Side-chain substitutions in a nanobody against a clostridial DUF4879 domain

The site on this DUF4879 domain-containing protein from Clostridia posed a mixed chemical problem. Its strands carried aromatic and aliphatic side chains that a binder could bury, but these lay among aspartates and glutamates, which are costly to strip of water without a polar partner. The binder was a 124-residue nanobody, numbered sequentially along the chain rather than by an antibody scheme. All structures and binding effects were predicted computationally, and none was measured.

Target sequence: MTVGSVSFAAPAAPLTDVMVYAVGSEQYGQYEYLDYDQIRTVEDHGGDPFYIVTADYGYSRQSSRIAKLNGIKLDYIGTEDIDTNGDSIVDVFLHYWDASGQTGGEFTYQATSENAPWNTYSDSIIIR

Starting nanobody: QVQLQESGGGLVQAGGSLKLSCTASGLTFSNSLAGWFRQIARKKREFVASILSSDAYINYLDSVKGRFIISRDDAKNTLYLQMNSLKPEDTAVYYCAARELLGPGSSATGYNYWGQGTQVTVSS

Computed backbone of the complex, before any changes:
Amino acid sequence: MTVGSVSFAAPAAPLTDVMVYAVGSEQYGQYEYLDYDQIRTVEDHGGDPFYIVTADYGYSRQSSRIAKLNGIKLDYIGTEDIDTNGDSIVDVFLHYWDASGQTGGEFTYQATSENAPWNTYSDSIIIR
Amino acid sequence: QVQLQESGGGLVQAGGSLKLSCTASGLTFSNSLAGWFRQIARKKREFVASILSSDAYINYLDSVKGRFIISRDDAKNTLYLQMNSLKPEDTAVYYCAARELLGPGSSATGYNYWGQGTQVTVSS
């Protein structure tokens, strides 16, 4: 620490939104990218691999991120960090969830903001 | 090879409107972060607007919020910037930019594809 003081970073931006961003699978052969208010995929999905991508706008608590297909929790694969305005501050997080070996159904996602006001956001989609 | 090509710039009176377009080849906007930047003479290039989803996760520079509208037509693989209520301080070269999504474990530190730019001049 320089000058003998401790500097603290400002709190991370609160989570303000989530969405189901994309679905990719062996059956379709590529990712289908979704509109914000879309309630059902256009394409049929399933097989191995089968991945579902959710987006957090702002920071969510890692333990609060719950992705389910047909009521069964999916394993977390990893996250891609996005700096949308090029200022070197990440503001969107794409989380990848593993549904490999399954077929379509109801997918739900929720996450809770890491910082005040600690709101929980959710989104869902029917995957054909 | 990725190419981004802007069009729609020109001279316009203050209070007027212009619509910029950017077409892409070798890159698909639907799987990319896409945005507009501008360079005002003698200044650093600055962020103007970005879009990550066709209808959500849109950001604007505060000074253009409410006047500019970014949008994307995925069928035409084209990015737009509708500029309304233009002011002389909006005079700049406007650049289309993009970054492909890289998958889990990746962290983006900016935009890696850029167009040549299109001049917008707003006279009083």

The starting design, which served as the first lead, met the target mainly through its CDR2 and CDR3 loops. Each variant was made from the current lead, and all substitutions were in the binder.

Relative to the starting design, Ser50→Asn + Leu102→Ile was predicted to bind far worse. Ser50 had hydrogen-bonded to the backbone of target Thr84, and the backbone of Leu102 to target Glu80. No reliable complex emerged, so the new contacts were unknown. A longer amide at 50 or a β-branched residue at 102 may have disturbed those bonds.

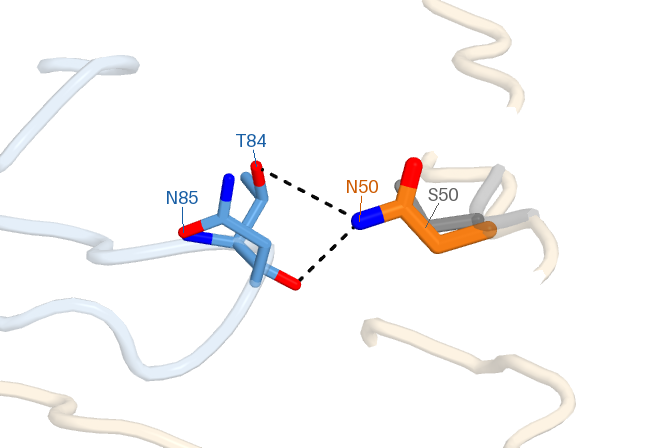
Ser50→Asn beside target Thr84 and Asn85, with the old side chain in gray, the new in orange and target residues in blue. In every panel, a dashed line is a polar contact in that particular model; the discussion ignores those that don't recur across predictions.

With Asp55→Gly + Ser107→Thr, modelled binding was looser. Asp55 had sat close to the like charge of target Asp35, but had also packed against Asp35 and Tyr36 and hydrogen-bonded to the Tyr36 backbone. Glycine kept none of this, and Thr107 lost serine's marginal contact with target Asp81. Relief from repulsion apparently did not make up for the losses.

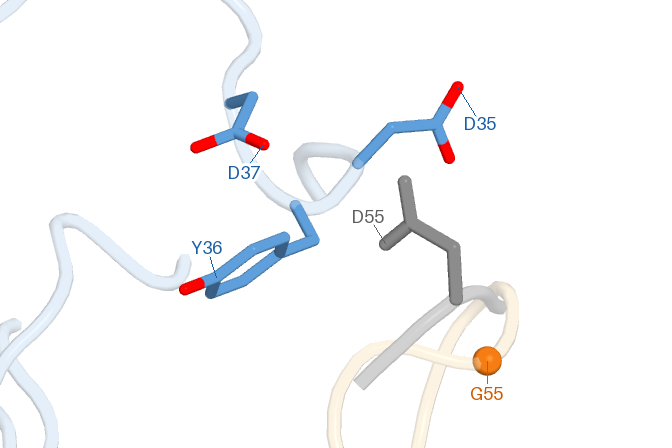
Asp55→Gly beside target Asp35, Tyr36 and Asp37.

Introducing Asn31→Ser + Tyr111→Ser loosened the predicted grip. Ser31 rested against target Tyr33 as asparagine had. Tyr111, however, had packed on target Thr84 and hydrogen-bonded to its backbone, and the much shorter serine made no stable contact, which made it the likelier cause.

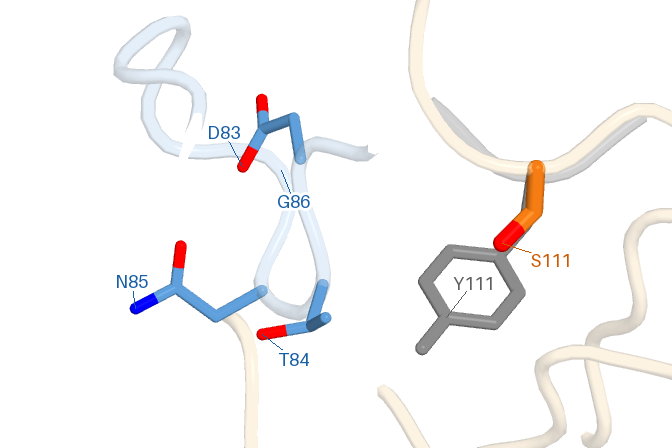
Tyr111→Ser beside the target loop from Asp83 to Gly86.

Ser30→Gly + Leu33→Gly + Tyr111→Arg lowered the computed affinity sharply. Ser30 had only grazed target Tyr33, whereas Leu33 and Tyr111 had both lain against target Thr84. The variant could not be placed with confidence. Removing the leucine and exchanging the ring for a flexible cation plausibly left that threonine poorly supported.

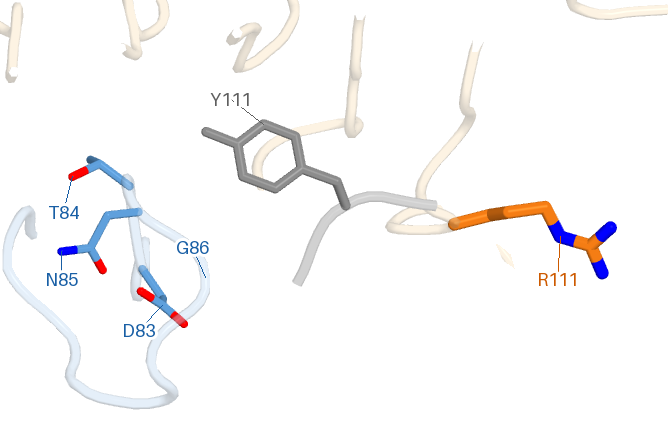
Tyr111→Arg, laid onto the earlier design's pose, near target Asp83, Thr84, Asn85 and Gly86.

Compared with the current lead, Leu52→Arg + Asp55→Glu + Ser107→Arg was expected to bind much worse, and gave no dependable pose. Leu52 had packed against target Tyr21 and Val92, a largely nonpolar setting that probably suited a charge poorly. Glu55 retained the negative charge that had lain near target Asp35, while Arg107 replaced a serine that scarcely reached the target.

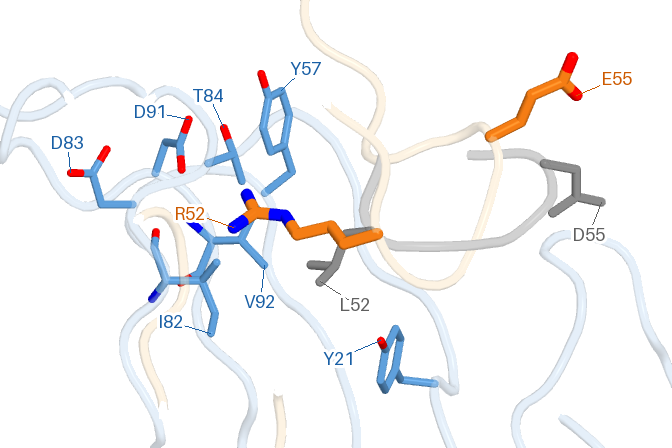
Leu52→Arg + Asp55→Glu, laid onto the earlier design's pose, with target residues including Tyr21, Tyr57 and Val92.

For Leu52→Tyr + Tyr57→His, the prediction was looser binding. Tyr52 kept leucine's packing partners and added target Tyr57, but lost the backbone hydrogen bond to target Tyr21. His57 hydrogen-bonded to target Asp17 while giving up the binder tyrosine's packing on target Met19, Ala55 and Val92. The pose shifted, and binder Ser50 and Asn59 lost their hydrogen bonds to target Thr84, suggesting that the new rings fitted only by displacing their neighbours.

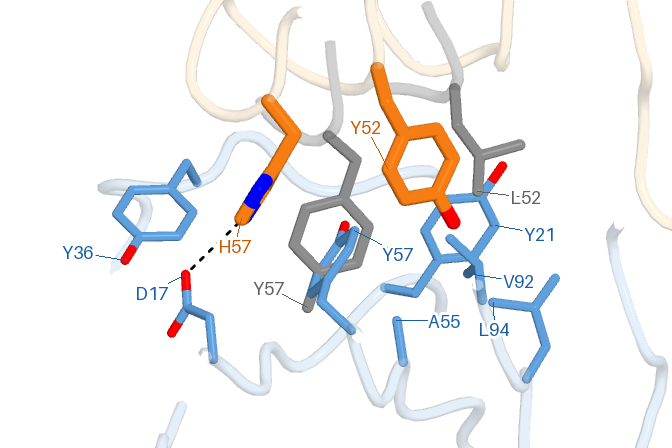
Tyr57→His + Leu52→Tyr among target Asp17, Tyr21, Ala55, Tyr57 and Val92.

Grafting Ser54→Asn + Tyr57→Trp + Leu101→Ile onto the current lead improved its predicted grip. Trp57 retained the tyrosine's packing, extended it to target Asp17, Val18 and Asp56, and hydrogen-bonded to Asp17. Indole offers both a broad nonpolar face and an NH donor, a good match for a hydrophobic patch with an acidic edge. Asn54 lost serine's hydrogen bond to target Asp35, and Ile101 kept target Leu94 but lost Tyr21, so tryptophan was the probable, though not isolated, source of the gain. This variant became the current lead.

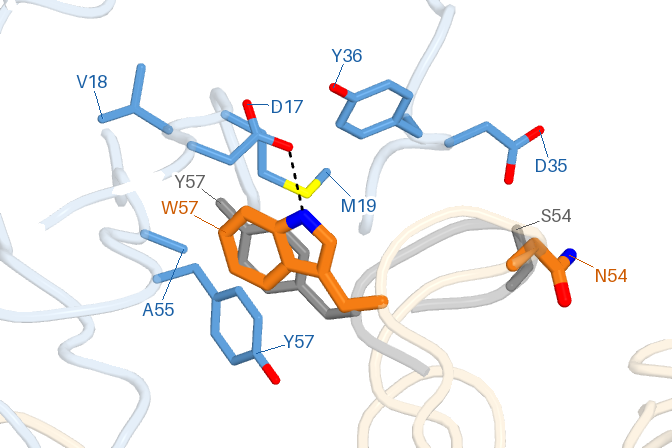
Tyr57→Trp + Ser54→Asn with target Asp17, Val18, Met19, Asp35, Tyr36, Ala55 and Tyr57.

Asn31→Arg + Ala108→Ser raised the modelled affinity. The direct contacts did not explain why: Arg31 packed on target Tyr33 as before, and Ser108, like alanine, only brushed target Asp81. Elsewhere, binder Phe37, Pro104 and Thr109 gained packing on target Gly86, Thr79 and Asp81, respectively, while binder Ser106 lost target Glu80. Added positive charge may have suited the acidic surface. Both substitutions were carried forward.

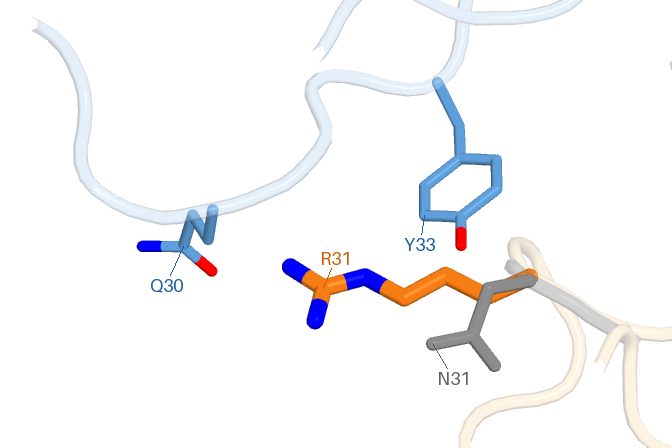
Asn31→Arg beside target Gln30 and Tyr33.

Relative to this lead, Trp57→Ile + Pro104→Thr was predicted to bind far worse. Ile57 reached only target Tyr57 and Val92, leaving the rest of the tryptophan's patch uncovered and the bond to Asp17 broken. Pro104 had packed on target Gly78, Thr79 and Tyr96, whereas threonine found no lasting contact. Both loops thus lost a ring that had probably anchored them.

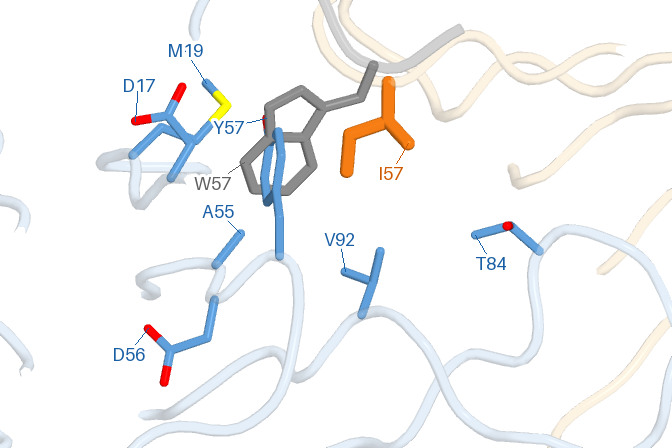
Trp57→Ile with target Asp17, Met19, Ala55, Tyr57 and Val92.

With Trp57→Gly + Pro104→Phe, computed binding was looser. Gly57 lost all of tryptophan's contacts, and Phe104 kept only target Tyr96 among proline's partners. The decline was smaller than with isoleucine and threonine, so side-chain size at 57 could not alone account for the outcomes. The retained Tyr96 contact, or new packing by binder Asn54 on target Met19, may have softened the loss.

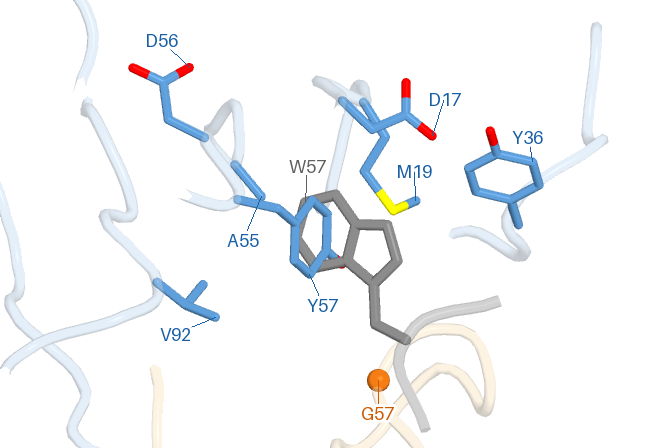
Trp57→Gly with target Asp17, Met19, Tyr36, Tyr57 and Val92.

Introducing Ser108→Ala + Tyr111→Arg greatly loosened the predicted grip, and no trustworthy complex was obtained. Position 108 had been peripheral with either residue, and alanine had been tolerated in earlier leads. Suspicion therefore fell on the loss of Tyr111 from target Thr84, for which a positive charge seemed no substitute, even near target Asp83.

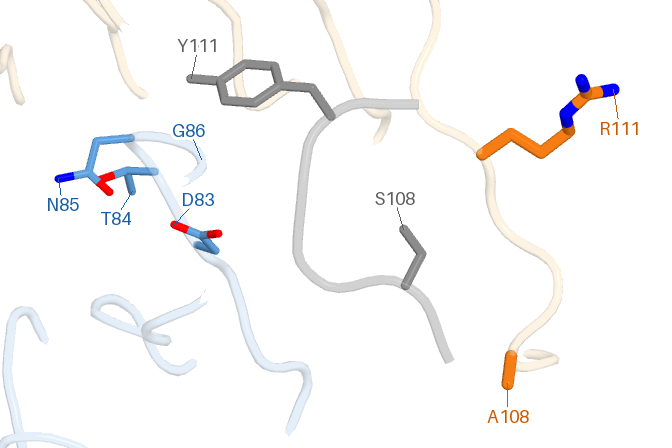
Tyr111→Arg + Ser108→Ala, laid onto the earlier design's pose, near target Asp83 to Gly86.

Leu52→Ser + Asn54→His lowered the expected affinity markedly, again without a convincing pose. Asn54 had only skimmed target Asp35 and Tyr36, while Leu52 had packed on target Tyr21 and Val92. Together with the arginine and tyrosine variants, this suggested that position 52 favored a medium-sized aliphatic group, although histidine may also have contributed.

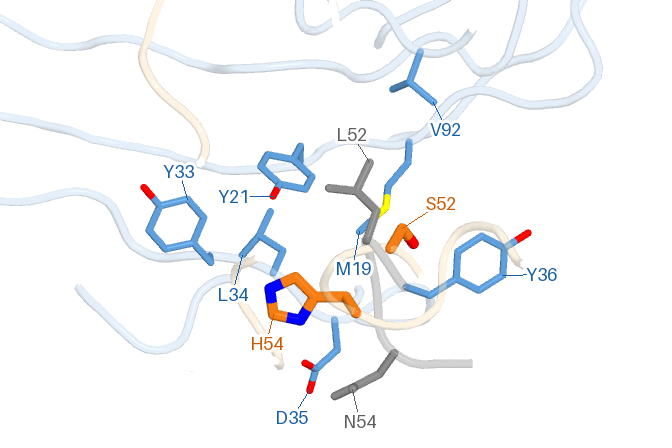
Asn54→His + Leu52→Ser with target Tyr21, Asp35, Tyr36 and Val92.

Against the current lead, Ser50→Asn + Ala56→Asn + Pro104→Ile was predicted to bind much worse, and its placement was unresolved. It replaced the serine bonded to target Thr84, the alanine packed on target Tyr36 and the proline lying against target Gly78, Thr79 and Tyr96. Crowding by either asparagine or loss of proline's backbone restraint could have been responsible.

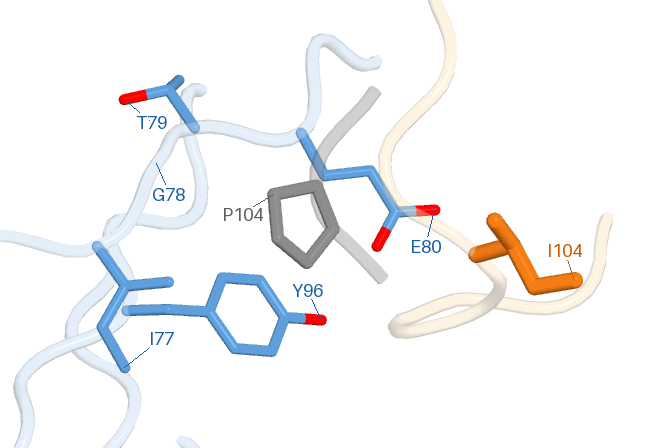
Pro104→Ile, laid onto the earlier design's pose, near target Ile77 to Glu80 and Tyr96.

For Asp55→Asn + Ala56→Gly, the modelled result was tighter binding. Asp55 had by then no stable target contact, whereas the neutral Asn55 packed on and hydrogen-bonded to target Asp37. Gly56 gave up most of alanine's contact with target Tyr36, but binder Ser53 gained hydrogen bonds to the backbone of target Leu34 and Tyr36, and binder Asn54 gained one to target Asp35. Replacing an acid with a donor, perhaps helped by glycine's flexibility, apparently let CDR2 settle against this acidic loop. The variant became the current lead.

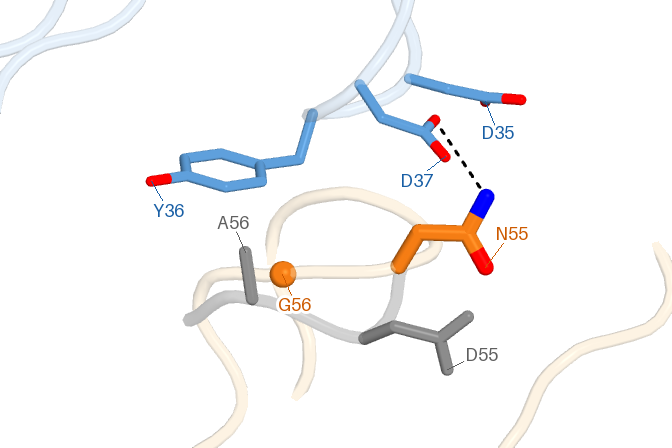
Asp55→Asn + Ala56→Gly beside target Asp35, Tyr36 and Asp37.

Grafting Asn54→Asp + Ile101→Leu onto that lead severely weakened its predicted grip. Asp54 kept the backbone bond to target Tyr36 but exchanged asparagine's hydrogen bond to target Asp35 for a like-charge encounter. Leu101 packed on target Tyr21 and Leu94, as isoleucine did in this lead, and added Tyr33. Charge repulsion was the more plausible cause, although binder Arg99 also lost contacts with target Glu80 and Asp81.

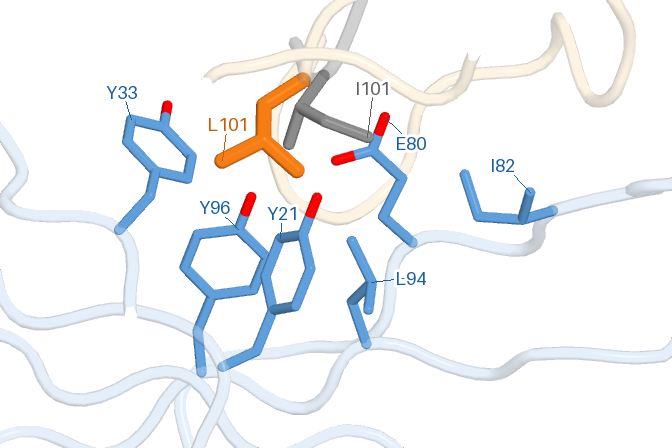
Ile101→Leu with target Tyr21, Tyr33, Glu80, Leu94 and Tyr96.

Asn55→Gly + Trp57→Asn reduced the computed affinity. Gly55 lost the bond to target Asp37, and Asn57 retained only target Tyr57 from tryptophan's broad footprint. Binder Ser53 also lost its hydrogen bonds to the target backbone, suggesting that the CDR2 contacts depended on one another.

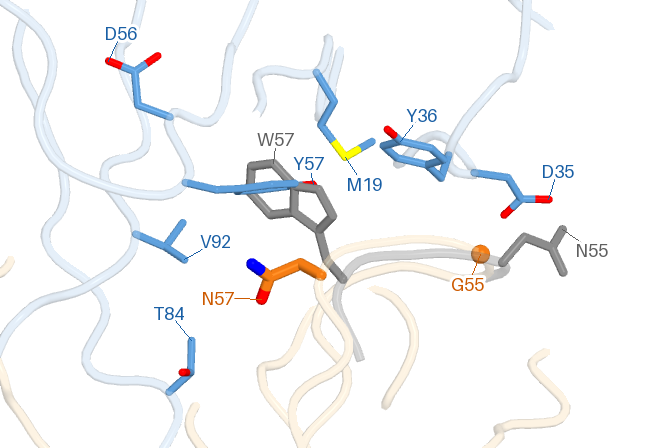
Trp57→Asn + Asn55→Gly with target Met19, Asp35, Tyr36, Tyr57 and Val92.

Relative to the current lead, Ser53→Gly + Gly105→Asn + Gly110→Met was predicted to bind far worse. Gly53 lost serine's packing on target Met19 and its bonds to the Leu34 and Tyr36 backbone, and binder Asn54 and Trp57 lost hydrogen bonds as well. Asn105 preserved glycine's backbone bond to target Thr79, while Met110 lost only a faint contact with target Asp83. The damage thus appeared to centre on the missing serine side chain.

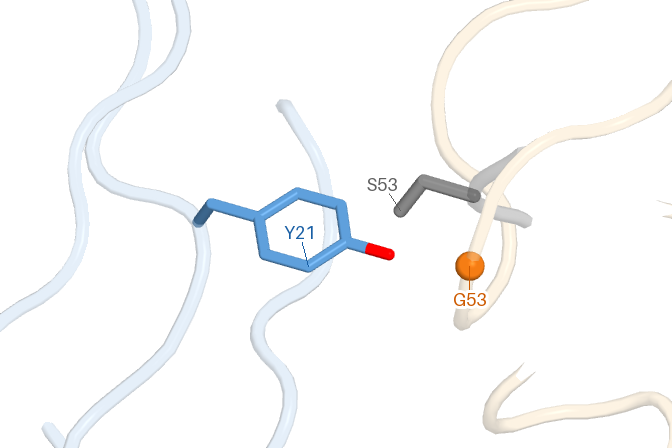
Ser53→Gly near target Tyr21, with the old binder laid onto the new pose.

The best design overall carried Asn31→Arg + Ser54→Asn + Asp55→Asn + Ala56→Gly + Tyr57→Trp + Leu101→Ile + Ala108→Ser. It was predicted to bind far better than the starting nanobody, with a confidently modelled interface.

Final nanobody: QVQLQESGGGLVQAGGSLKLSCTASGLTFSRSLAGWFRQIARKKREFVASILSNNGWINYLDSVKGRFIISRDDAKNTLYLQMNSLKPEDTAVYYCAAREILGPGSSSTGYNYWGQGTQVTVSS

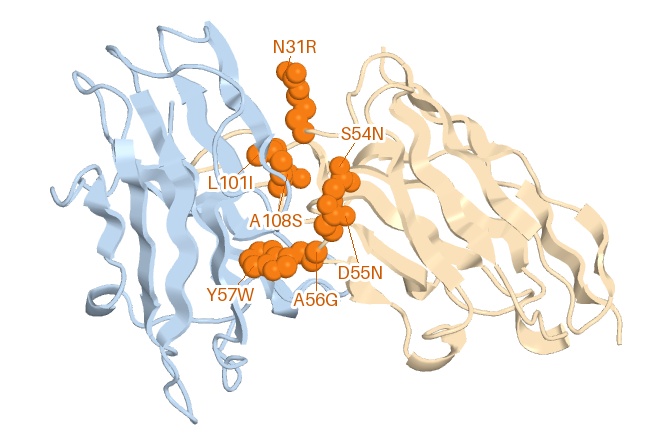
The whole final complex, with the target in pale blue, the binder in pale orange and side chains that differ from the start as orange spheres.

Because substitutions were always made together, preferences at single positions remained inferences. In CDR2, the predictions favored tryptophan at 57, covering target Met19, Ala55, Tyr57 and Val92 while bonding to Asp17, and leucine at 52 against target Tyr21 and Val92. They favored neutral hydrogen-bond donors along the target's Leu34 to Asp37 stretch, namely Ser53, Asn54 and Asn55, followed by glycine at 56. Around target Thr84, they favored keeping binder Ser50, Leu33 and Tyr111.

In CDR3, the favored arrangement had Arg99 in a salt bridge with target Glu80, an aliphatic residue at 101 on target Tyr21 and Leu94, and Pro104 against target Tyr96, flanked by backbone hydrogen bonds to target Thr79 and Glu80. The predictions argued against acids at binder positions 54 and 55, smaller residues at 57, replacement of Leu52, Ser53, Pro104 or Tyr111, and arginine introduced at the expense of established packing.